Reading side-chain replacements in a minibinder against glutathione transferase

The target is glutathione transferase from Fictibacillus.

Target sequence: MPIRGINHLTLTVSSLTRSLSFYVDVLGAVLIHRGRTDAYIEWGPVWICLLERGEDNRAEAGKAGMDHVAFTISDSDFDEAVETLKASSVSIIRGPVIRGDGRCVNFVDPDGIQLELNTGSLAGRMKVWG

Starting binder sequence: GLSEPSKKLMKILGISEKEANELVKKAEKIYDKLKPEEKKLKAYGKEGFVDAVVNLIEIAASKGVSPEELAKRYYEKSKGRQMKLLEKVMKELQ

Predicted starting complex, target first:
């Protein structure tokens, strides 16, 4: 199948207002559309859909599923992005660390959804294997 | 007691425990006076707001720049309105 990339991500969130405050007001995503229980934002080139669901839809059964999503950032922007996350009191759960010829940092949104900034590529990661 | 934000401020600024506690209380008071729309810019409540204030001060000290100017720079890059709020807060804290 000749896919060309990720079209969008859909995230289930407990509060649309709180999530928009995080993605728009902390991370600087652009609000494109806001409905009663959904919103579309763009973070850089990435379309993210936020769907508001009650706490019951975040059942604690099984953790199989998406572990995290990584977003590309340039190496020249990485340090200030990490500083911005820290200055915004965003919960950084891992990094910043070197992975291959790149760097990454992992943090969580208000619902505990794990996000990553990464300057590297798969090819670069494979160069340092071993 | 000496809170974690106050410990950081004493270390960063070389100020007394009393001065650090007063600065934390001032930041908390500023949070309490925020308009509802301004409070929404802070996804992590009062405790997260105080942590953000202290973290910005720490980074600014490490770079030898004012926290106000650092918040302005981060806003210009990120476009996140939270940094615009923090710029205002740093002016109020002196």
């Amino acid at each position: 199948m000749p896919i060309r990339g990720i079209n969008h991500l859909t995230l289930t969130v407990s509060s649309l207002t709180r999530s928009l405050s995080f993605y728009v007001d902390v991370l600087g995503a652009v609000l494109i559309h806001r409905g009663r229980t959904d919103a579309y934002i763009e973070w850089g080139p990435v379309w993210i859909c936020l769907l508001e669901r009650g706490e019951d839809n975040r059942a604690e059964a099984g953790k199989a599923g998406m572990d995290h999503v990584a977003f590309t950032i340039s190496d020249s922007d990485f340090d200030e992005a990490v500083e911005t996350l820290k200055a915004s009191s965003v919960s950084i759960i891992r990094g910043p660390v070197i992975r291959g010829d790149g760097r990454c940092v992992n943090f969580v949104d208000p619902d505990g959804i794990q996000l990553e900034l990464n300057t590297g590529s798969l090819a670069g990661r494979m160069k340092v294997w071993g | 007691g000496l809170s974690e934000p106050s410990k950081k401020l004493m270390k960063i600024l070389g100020i007394s425990e009393k001065e650090a506690n007063e600065l934390v209380k001032k930041a908390e008071k500023i949070y309490d006076k925020l308009k509802p729309e301004e409070k929404k810019l802070k996804a992590y409540g009062k405790e997260g707001f105080v942590d953000a204030v202290v973290n910005l001060i720490e980074i600014a000290a490490s770079k030898g720049v004012s926290p106000e100017e650092l918040a302005k720079r981060y806003y210009e890059k990120s476009k996140g309105r939270q940094m615009k709020l923090l710029e205002k807060v740093m002016k109020e804290l002196q």

All structures and binding effects described here are predicted by computation, and none has been measured.

How do the binder replacements Arg73Gln, Met83Ser and Leu86Lys fare against the reference, meaning the best design so far, here the starting binder?

Result: They are predicted to be strongly deleterious and are dropped. In the reference, Arg73 on helix 5 forms a salt bridge with target Glu80, while Met83 and, more lightly, Leu86 on helix 6 meet target Ala87. The candidate has no reliable bound structure, so lost charge pairing and nonpolar packing are only possible causes.

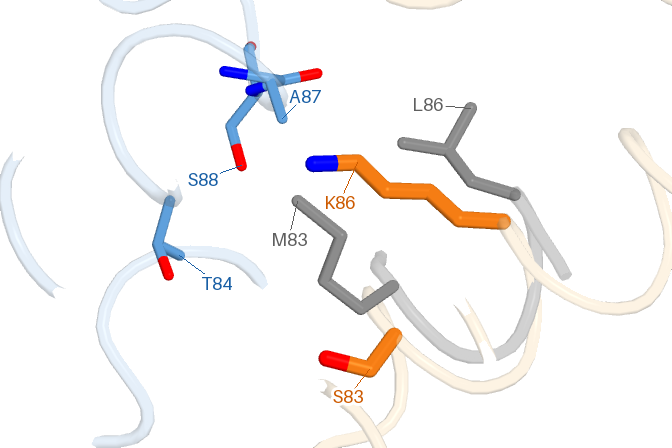
Met83Ser and Leu86Lys overlaid on the reference pose near target Thr84, Ala87 and Ser88, with old side chains gray, new ones orange and target residues blue. In every panel, a dashed line is a polar contact in that particular model; the text counts only contacts that most of the models share.

What happens with Ser78Asn, Arg81Ala and Gln82Tyr?

Result: The predicted effect is strongly deleterious, and the reference stays. Binder Ser78 only grazes the target, but Arg81 and Gln82 both make backbone-to-backbone hydrogen bonds with target Asp25. Arg81 also pairs with that residue's charge, while Gln82 rests on target Val26 and hydrogen-bonds to target Ser88. Alanine cannot form the salt bridge, and tyrosine may fit poorly in glutamine's place.

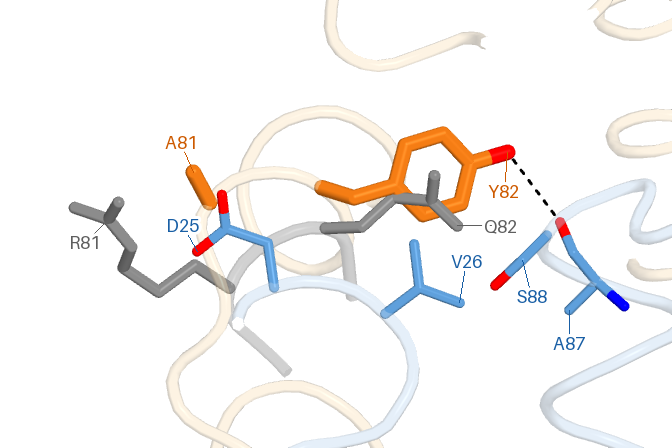
Gln82Tyr and Arg81Ala beside target Asp25, Val26 and Ser88.

What if Gln82Tyr comes with Tyr44His and Leu56Ile instead?

Result: This set is also predicted to be strongly deleterious and is discarded. In the reference, loop residue Tyr44 lies against target Phe22 and Val90, and Leu56 against target Ala87. A smaller, more polar ring or a differently branched chain could loosen that packing, though the recurring Gln82Tyr is also a suspect.

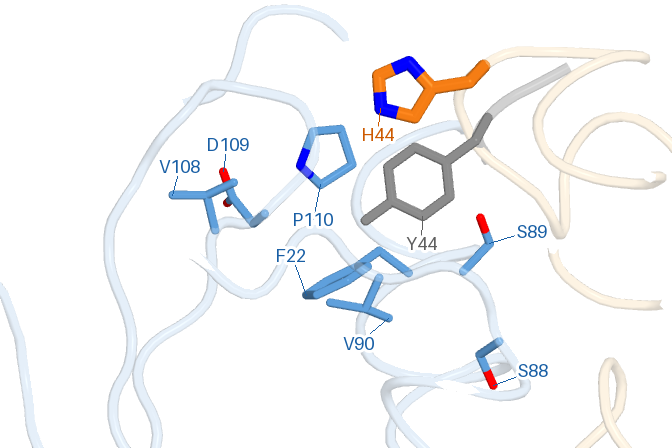
Tyr44His overlaid on the reference pose near target Phe22, Ser88, Ser89 and Val90.

How does the binder respond to Asn55Ser and Arg81Lys?

Result: The prediction is strongly deleterious, so neither is kept. Binder Asn55, on helix 4, hydrogen-bonds to the backbone of target Lys86, which serine may be too short to reach. Lysine keeps the positive charge facing target Asp25 but lacks arginine's broad hydrogen-bonding group.

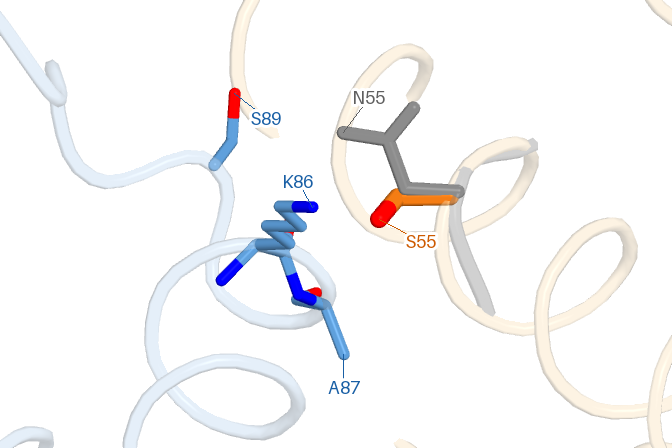
Asn55Ser overlaid on the reference pose near target Lys86, Ala87 and Ser89.

What do Asn55Met and Leu56Gly do together?

Result: They are predicted to be deleterious, and the reference stands. The candidate cannot be placed on the target with confidence. Methionine cannot donate asparagine's hydrogen bond to target Lys86, while glycine removes the side chain covering target Ala87 and may loosen the binder's helix.

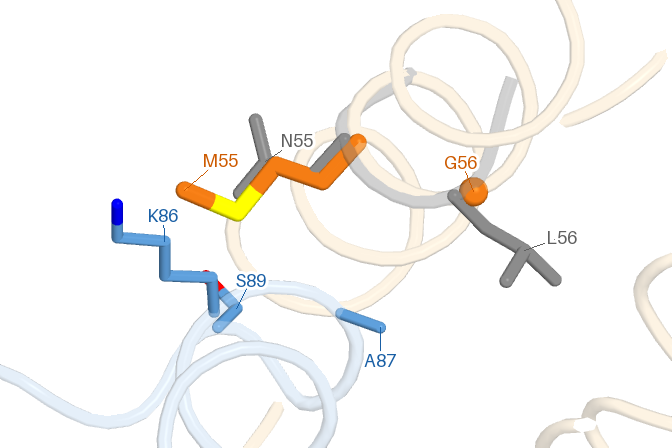
Asn55Met and Leu56Gly overlaid on the reference pose near target Lys86, Ala87 and Ser89.

What follows from Leu41Lys and Ala43Gln?

Result: The pair is predicted to be strongly deleterious and is set aside. Binder Leu41, on helix 3, leans on target Asp25 and hydrogen-bonds through its backbone to target Ser21. Binder Ala43 just brushes target Arg18, Ser21 and Pro110. Both replacements add polarity where nonpolar surface may be preferred, but no dependable structure confirms this.

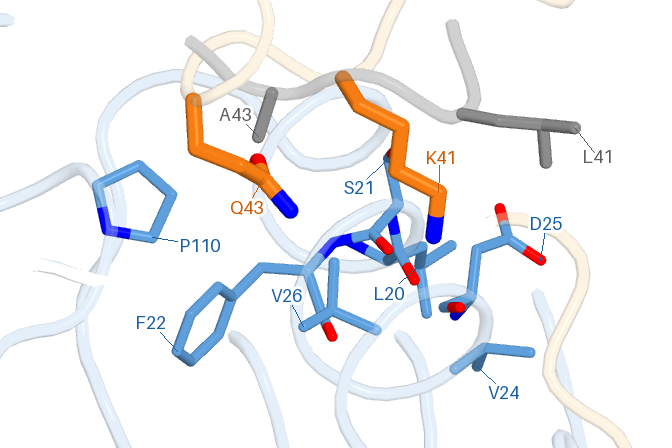
Ala43Gln and Leu41Lys overlaid on the reference pose near target Ser21, Phe22, Asp25 and Pro110.

How do Ala52Thr, Ile59Trp and Arg81Asn compare with the reference?

Result: A strongly deleterious effect is predicted, and none is retained. Along binder helix 4, Ala52 sits against target Ser88 and Ile59 against target Glu83, so larger residues could crowd this face. Asparagine at binder position 81 also gives up the charge that pairs with target Asp25.

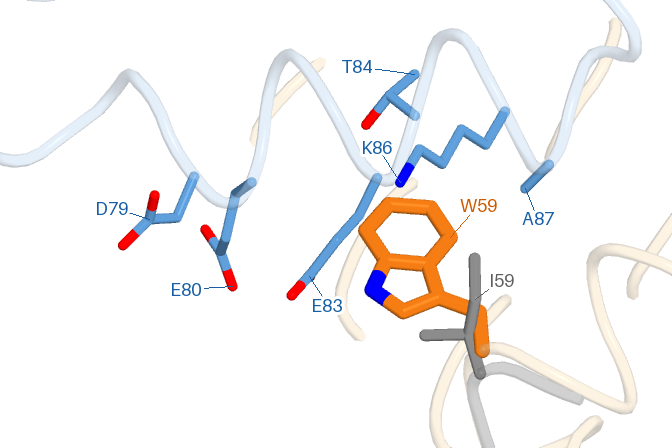
Ile59Trp overlaid on the reference pose near target Glu83, Lys86 and Ala87.

What about Asp51Pro, Asn55Phe and Arg81Lys?

Result: This candidate is predicted to be strongly deleterious and goes no further. Binder Asp51 makes only slight contact with target Ser89, but proline there could distort helix 4. Phenylalanine cannot reproduce the hydrogen bond to target Lys86, and lysine may alter the pairing with target Asp25.

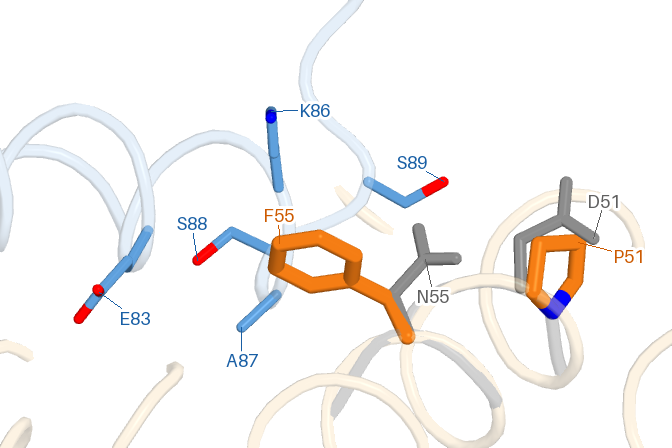
Asn55Phe and Asp51Pro overlaid on the reference pose near target Lys86, Ala87 and Ser89.

What is the effect of Ala43Gly with Arg73Lys?

Result: It is predicted to be strongly deleterious, leaving the reference unchanged. Glycine could make the binder loop more flexible, and lysine could meet target Glu80 less well than arginine. Still, with only glancing contacts at stake at position 43 and the charge preserved at 73, the contacts do not readily explain so large an effect.

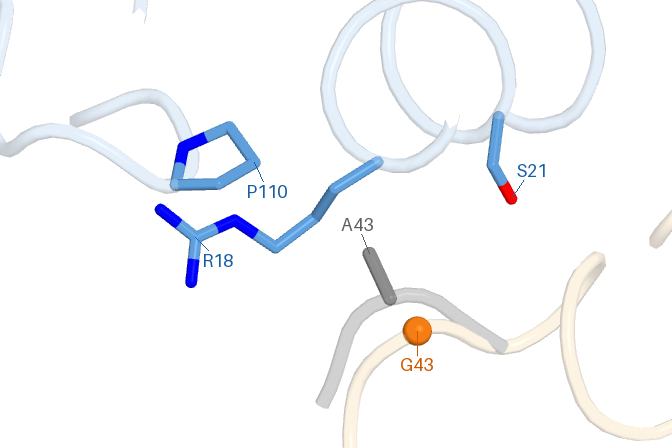
Ala43Gly beside target Arg18, Ser21 and Pro110.

How does a candidate with Gly48His and Gly80Arg fare?

Result: These replacements are predicted to be strongly deleterious and are dropped. The backbone of binder Gly48 hydrogen-bonds to target Ser89, while binder Gly80 skims target Val24, Asp25, Val26 and Gly28. Glycine permits close approach and unusual backbone angles, which the loop leading into binder Arg81 may need.

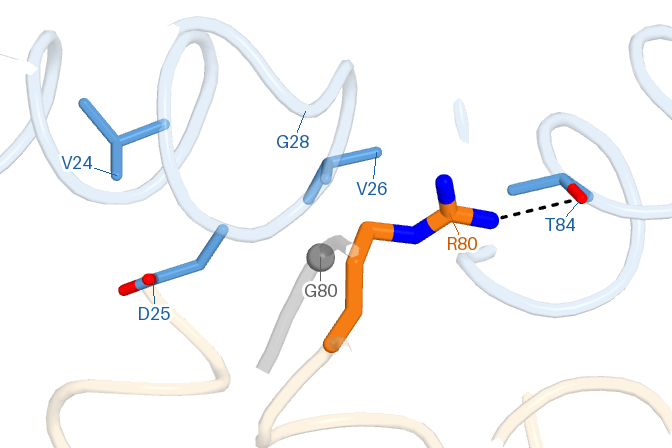
Gly80Arg beside target Val24, Asp25, Val26 and Gly28.

What happens with Gly48Gln and Tyr74Phe?

Result: The pair is predicted to be neutral, so the reference stays. Binder Gln48 keeps the backbone hydrogen bond to target Ser89, suggesting that glycine is not essential there. Binder Phe74 loses tyrosine's hydrogen bond to target Glu83, but its packing extends from target Glu83 and Ala87 to include Glu80 and Thr84, which may compensate.

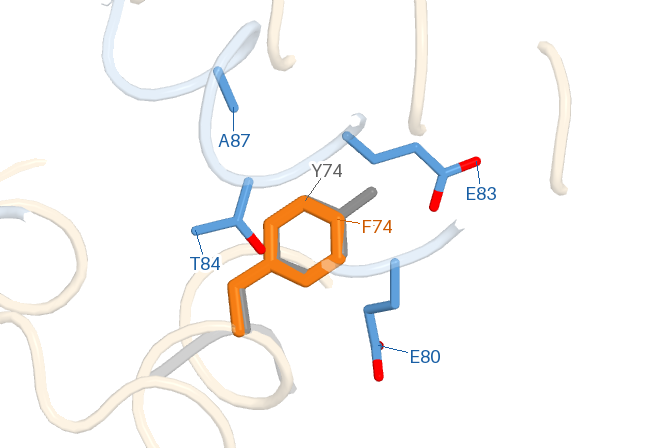
Tyr74Phe beside target Glu80, Glu83, Thr84 and Ala87.

What comes of combining Arg81Lys and Gln82Ala?

Result: The combination is predicted to be strongly deleterious and is not kept. Alanine cannot make glutamine's side-chain hydrogen bond to target Ser88 and offers less surface to target Val26. The backbone bonds to target Asp25 remain chemically possible, yet no convincing complex emerges, suggesting that at least one of these side chains matters.

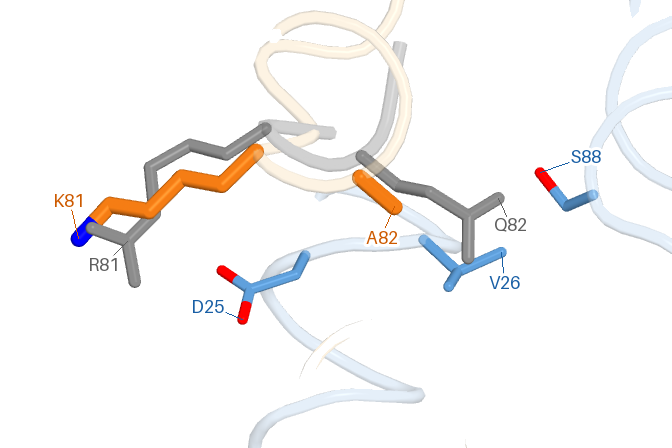
Gln82Ala and Arg81Lys beside target Asp25, Val26 and Ser88.

How do Gly48Ser and Asp51Val affect the binder?

Result: Their predicted effect is strongly deleterious, and both are discarded. Both binder positions face target Ser89. Since glutamine appears tolerated at 48, suspicion leans toward valine, which is a poor helix former and offers serine no polar partner, although neither replacement is tested alone.

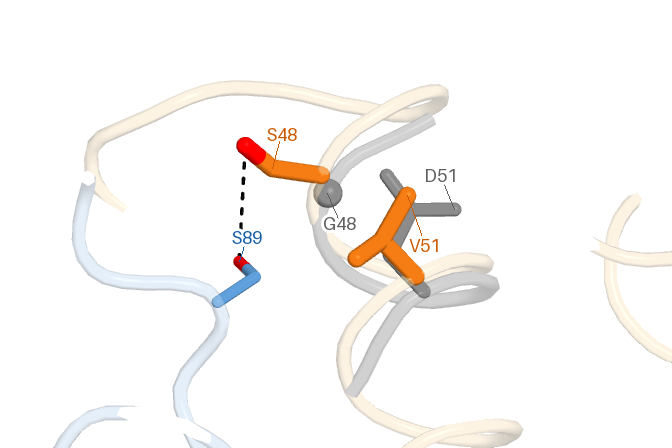
Gly48Ser and Asp51Val beside target Ser89.

What about Asp51Gln and Ala52Ser?

Result: They are predicted to be strongly beneficial, and this candidate becomes the reference. Binder Gln51 packs against target Ser89, which aspartate hardly reaches. Where Ala52 simply rests on target Ser88, Ser52 hydrogen-bonds to the backbone of target Ala87 and, through both side chain and backbone, to target Ser89. A small hydroxyl-bearing residue seems well matched to the polar groups where this target helix gives way to a loop, though the credit belongs to the pair. Elsewhere, binder Arg73 gains packing against target Glu80.

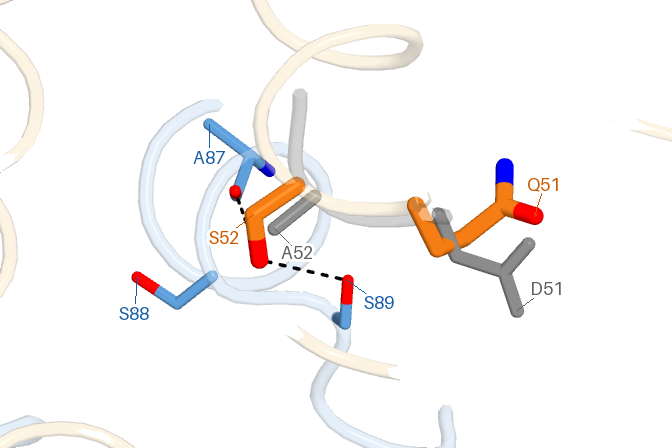
Ala52Ser and Asp51Gln beside target Ala87, Ser88 and Ser89.

What do Ala43Leu and Arg81Trp do to this reference?

Result: The prediction is strongly deleterious, and neither carries forward. Binder Ala43 has only a faint contact with target Ser21 to lose, whereas tryptophan puts a bulky, uncharged ring in place of the salt bridge to target Asp25. The latter seems the likelier cause, but there is no trustworthy bound structure to check.

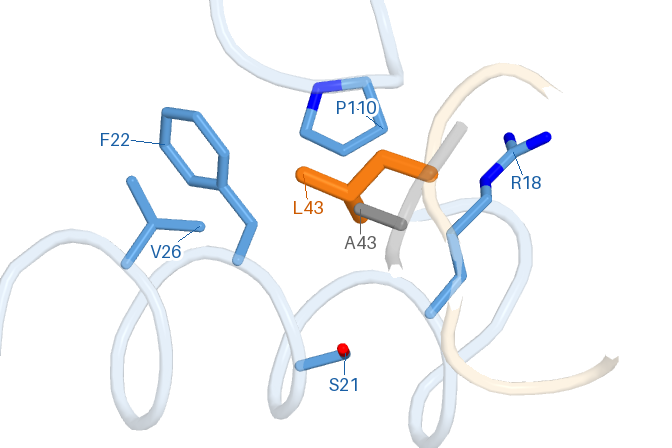
Ala43Leu beside target Arg18, Ser21, Phe22, Val26 and Pro110.

How do Asn55Ile and Arg73Phe fare?

Result: Together they are predicted to be strongly deleterious, so the reference holds. Binder Asn55 and Arg73 pack against target Lys86 and Glu80 respectively. Hydrophobic substitutes might preserve that packing, but they cannot supply the accompanying hydrogen bond and salt bridge.

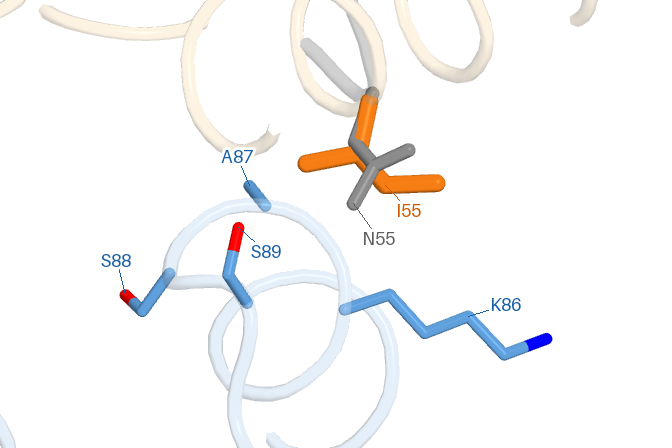
Asn55Ile overlaid on the reference pose near target Lys86, Ala87 and Ser89.

What follows from Tyr44Phe and Tyr74Leu?

Result: A beneficial effect is predicted, and both enter the reference. Binder position 44 touches target Ser88 and Ser89 only lightly with either ring. Binder Leu74 still packs against target Glu80 and Glu83 but loses the hydrogen bond to Glu83 and the packing on target Ala87. Meanwhile, binder Lys63, Lys77 and Met83 gain packing against target Glu83, Glu80 and Thr84 respectively. The smaller leucine may let its neighbors settle closer, since the replaced residues' own contacts do not explain the gain.

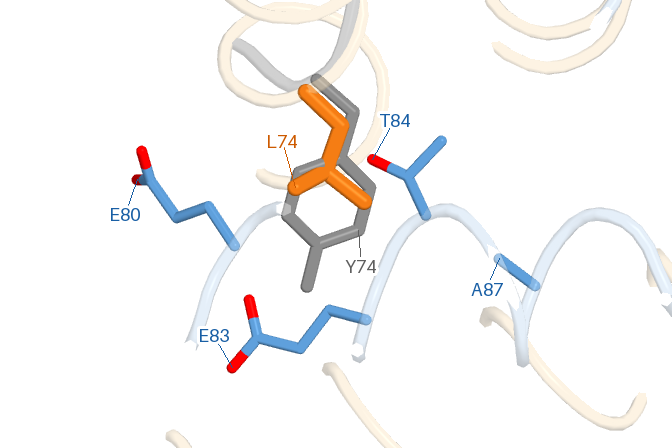
Tyr74Leu beside target Glu80, Glu83, Thr84 and Ala87.

What happens with Lys40Tyr and Phe44Tyr?

Result: The change is predicted to be neutral and is not adopted. Binder Tyr40 retains the backbone hydrogen bond to target Ser21, and also lies against target Thr17 and hydrogen-bonds to its backbone. Binder Tyr44 makes only light contacts. Added contacts do not necessarily improve predicted binding.

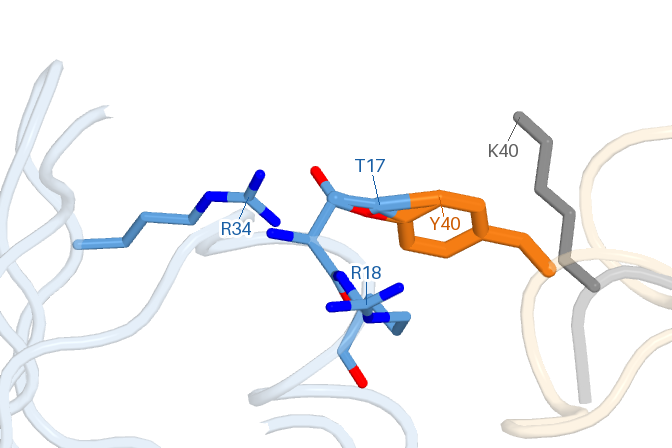
Lys40Tyr beside target Thr17, Arg18 and Arg34.

How does the reference respond to Lys42Phe, Ala43Tyr and Phe44Tyr?

Result: The set is predicted to be beneficial, and all are kept. Binder Ala43 has no consistent contact in the reference, whereas Tyr43 lies against target Arg18, Phe22, Val26 and Pro110, a largely nonpolar patch that plausibly suits an aromatic ring. Binder Tyr44 now packs against target Ser88 and Ser89 and hydrogen-bonds to the backbone of Ser88. Binder Phe42 stays peripheral, and Asn55 gains packing on target Ala87. Tyr43 is an appealing explanation, but no candidate isolates it.

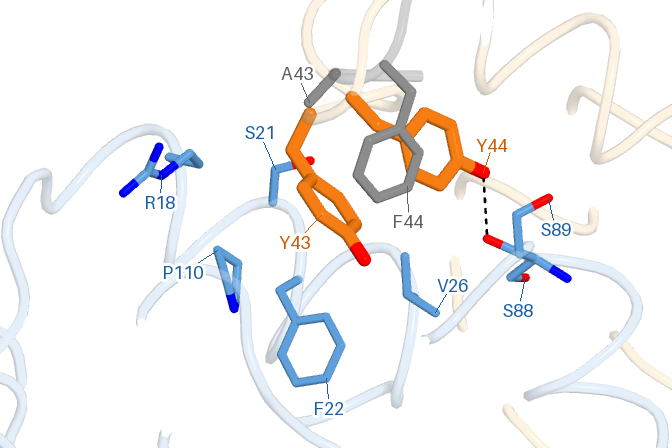
Ala43Tyr and Phe44Tyr beside target Arg18, Phe22, Val26, Ser88, Ser89 and Pro110.

This candidate ranks highest in the series, with a confidently modelled interface and a large predicted advantage over the start. It carries Lys42Phe, Ala43Tyr, Asp51Gln, Ala52Ser and Tyr74Leu, with position 44 back at tyrosine.

Final binder sequence: GLSEPSKKLMKILGISEKEANELVKKAEKIYDKLKPEEKKLFYYGKEGFVQSVVNLIEIAASKGVSPEELAKRLYEKSKGRQMKLLEKVMKELQ

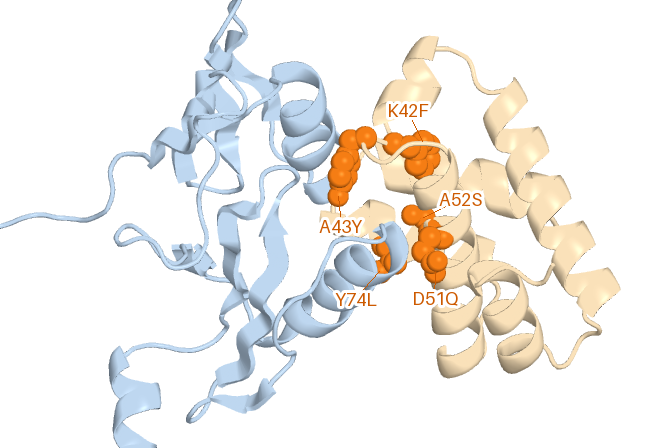
The whole final complex, with the target pale blue, the binder pale orange and side chains that differ from the start as orange spheres.

Against target Lys86 through Ser89, the predictions favor polar partners that can reach the backbone and serine hydroxyls: binder Ser52 accompanied by Gln51, along with Asn55, Tyr44 and Gln82. Hydrophobic binder Leu56 and Ile59 cover target Ala87. On the neighboring patch, they favor an aromatic residue at binder position 43 against target Phe22, Val26 and Pro110, with binder Leu41, Arg81 and Gln82 engaging target Asp25 and the binder backbone at 40 and 41 bonding to target Ser21. The target's acidic Asp77, Glu80 and Glu83 are met by positive binder Lys63 and Lys77 and by nonpolar Leu74, at a position where a hydrogen bond appears dispensable.

The predictions disfavor every candidate that replaces binder Asn55, Leu56, Arg73, Arg81 or Gln82, even conservatively, although those replacements always come with others and Arg73 is not among the final design's main contacts. They also suggest avoiding poor helix formers within binder helix 4 and bulk at binder Gly80.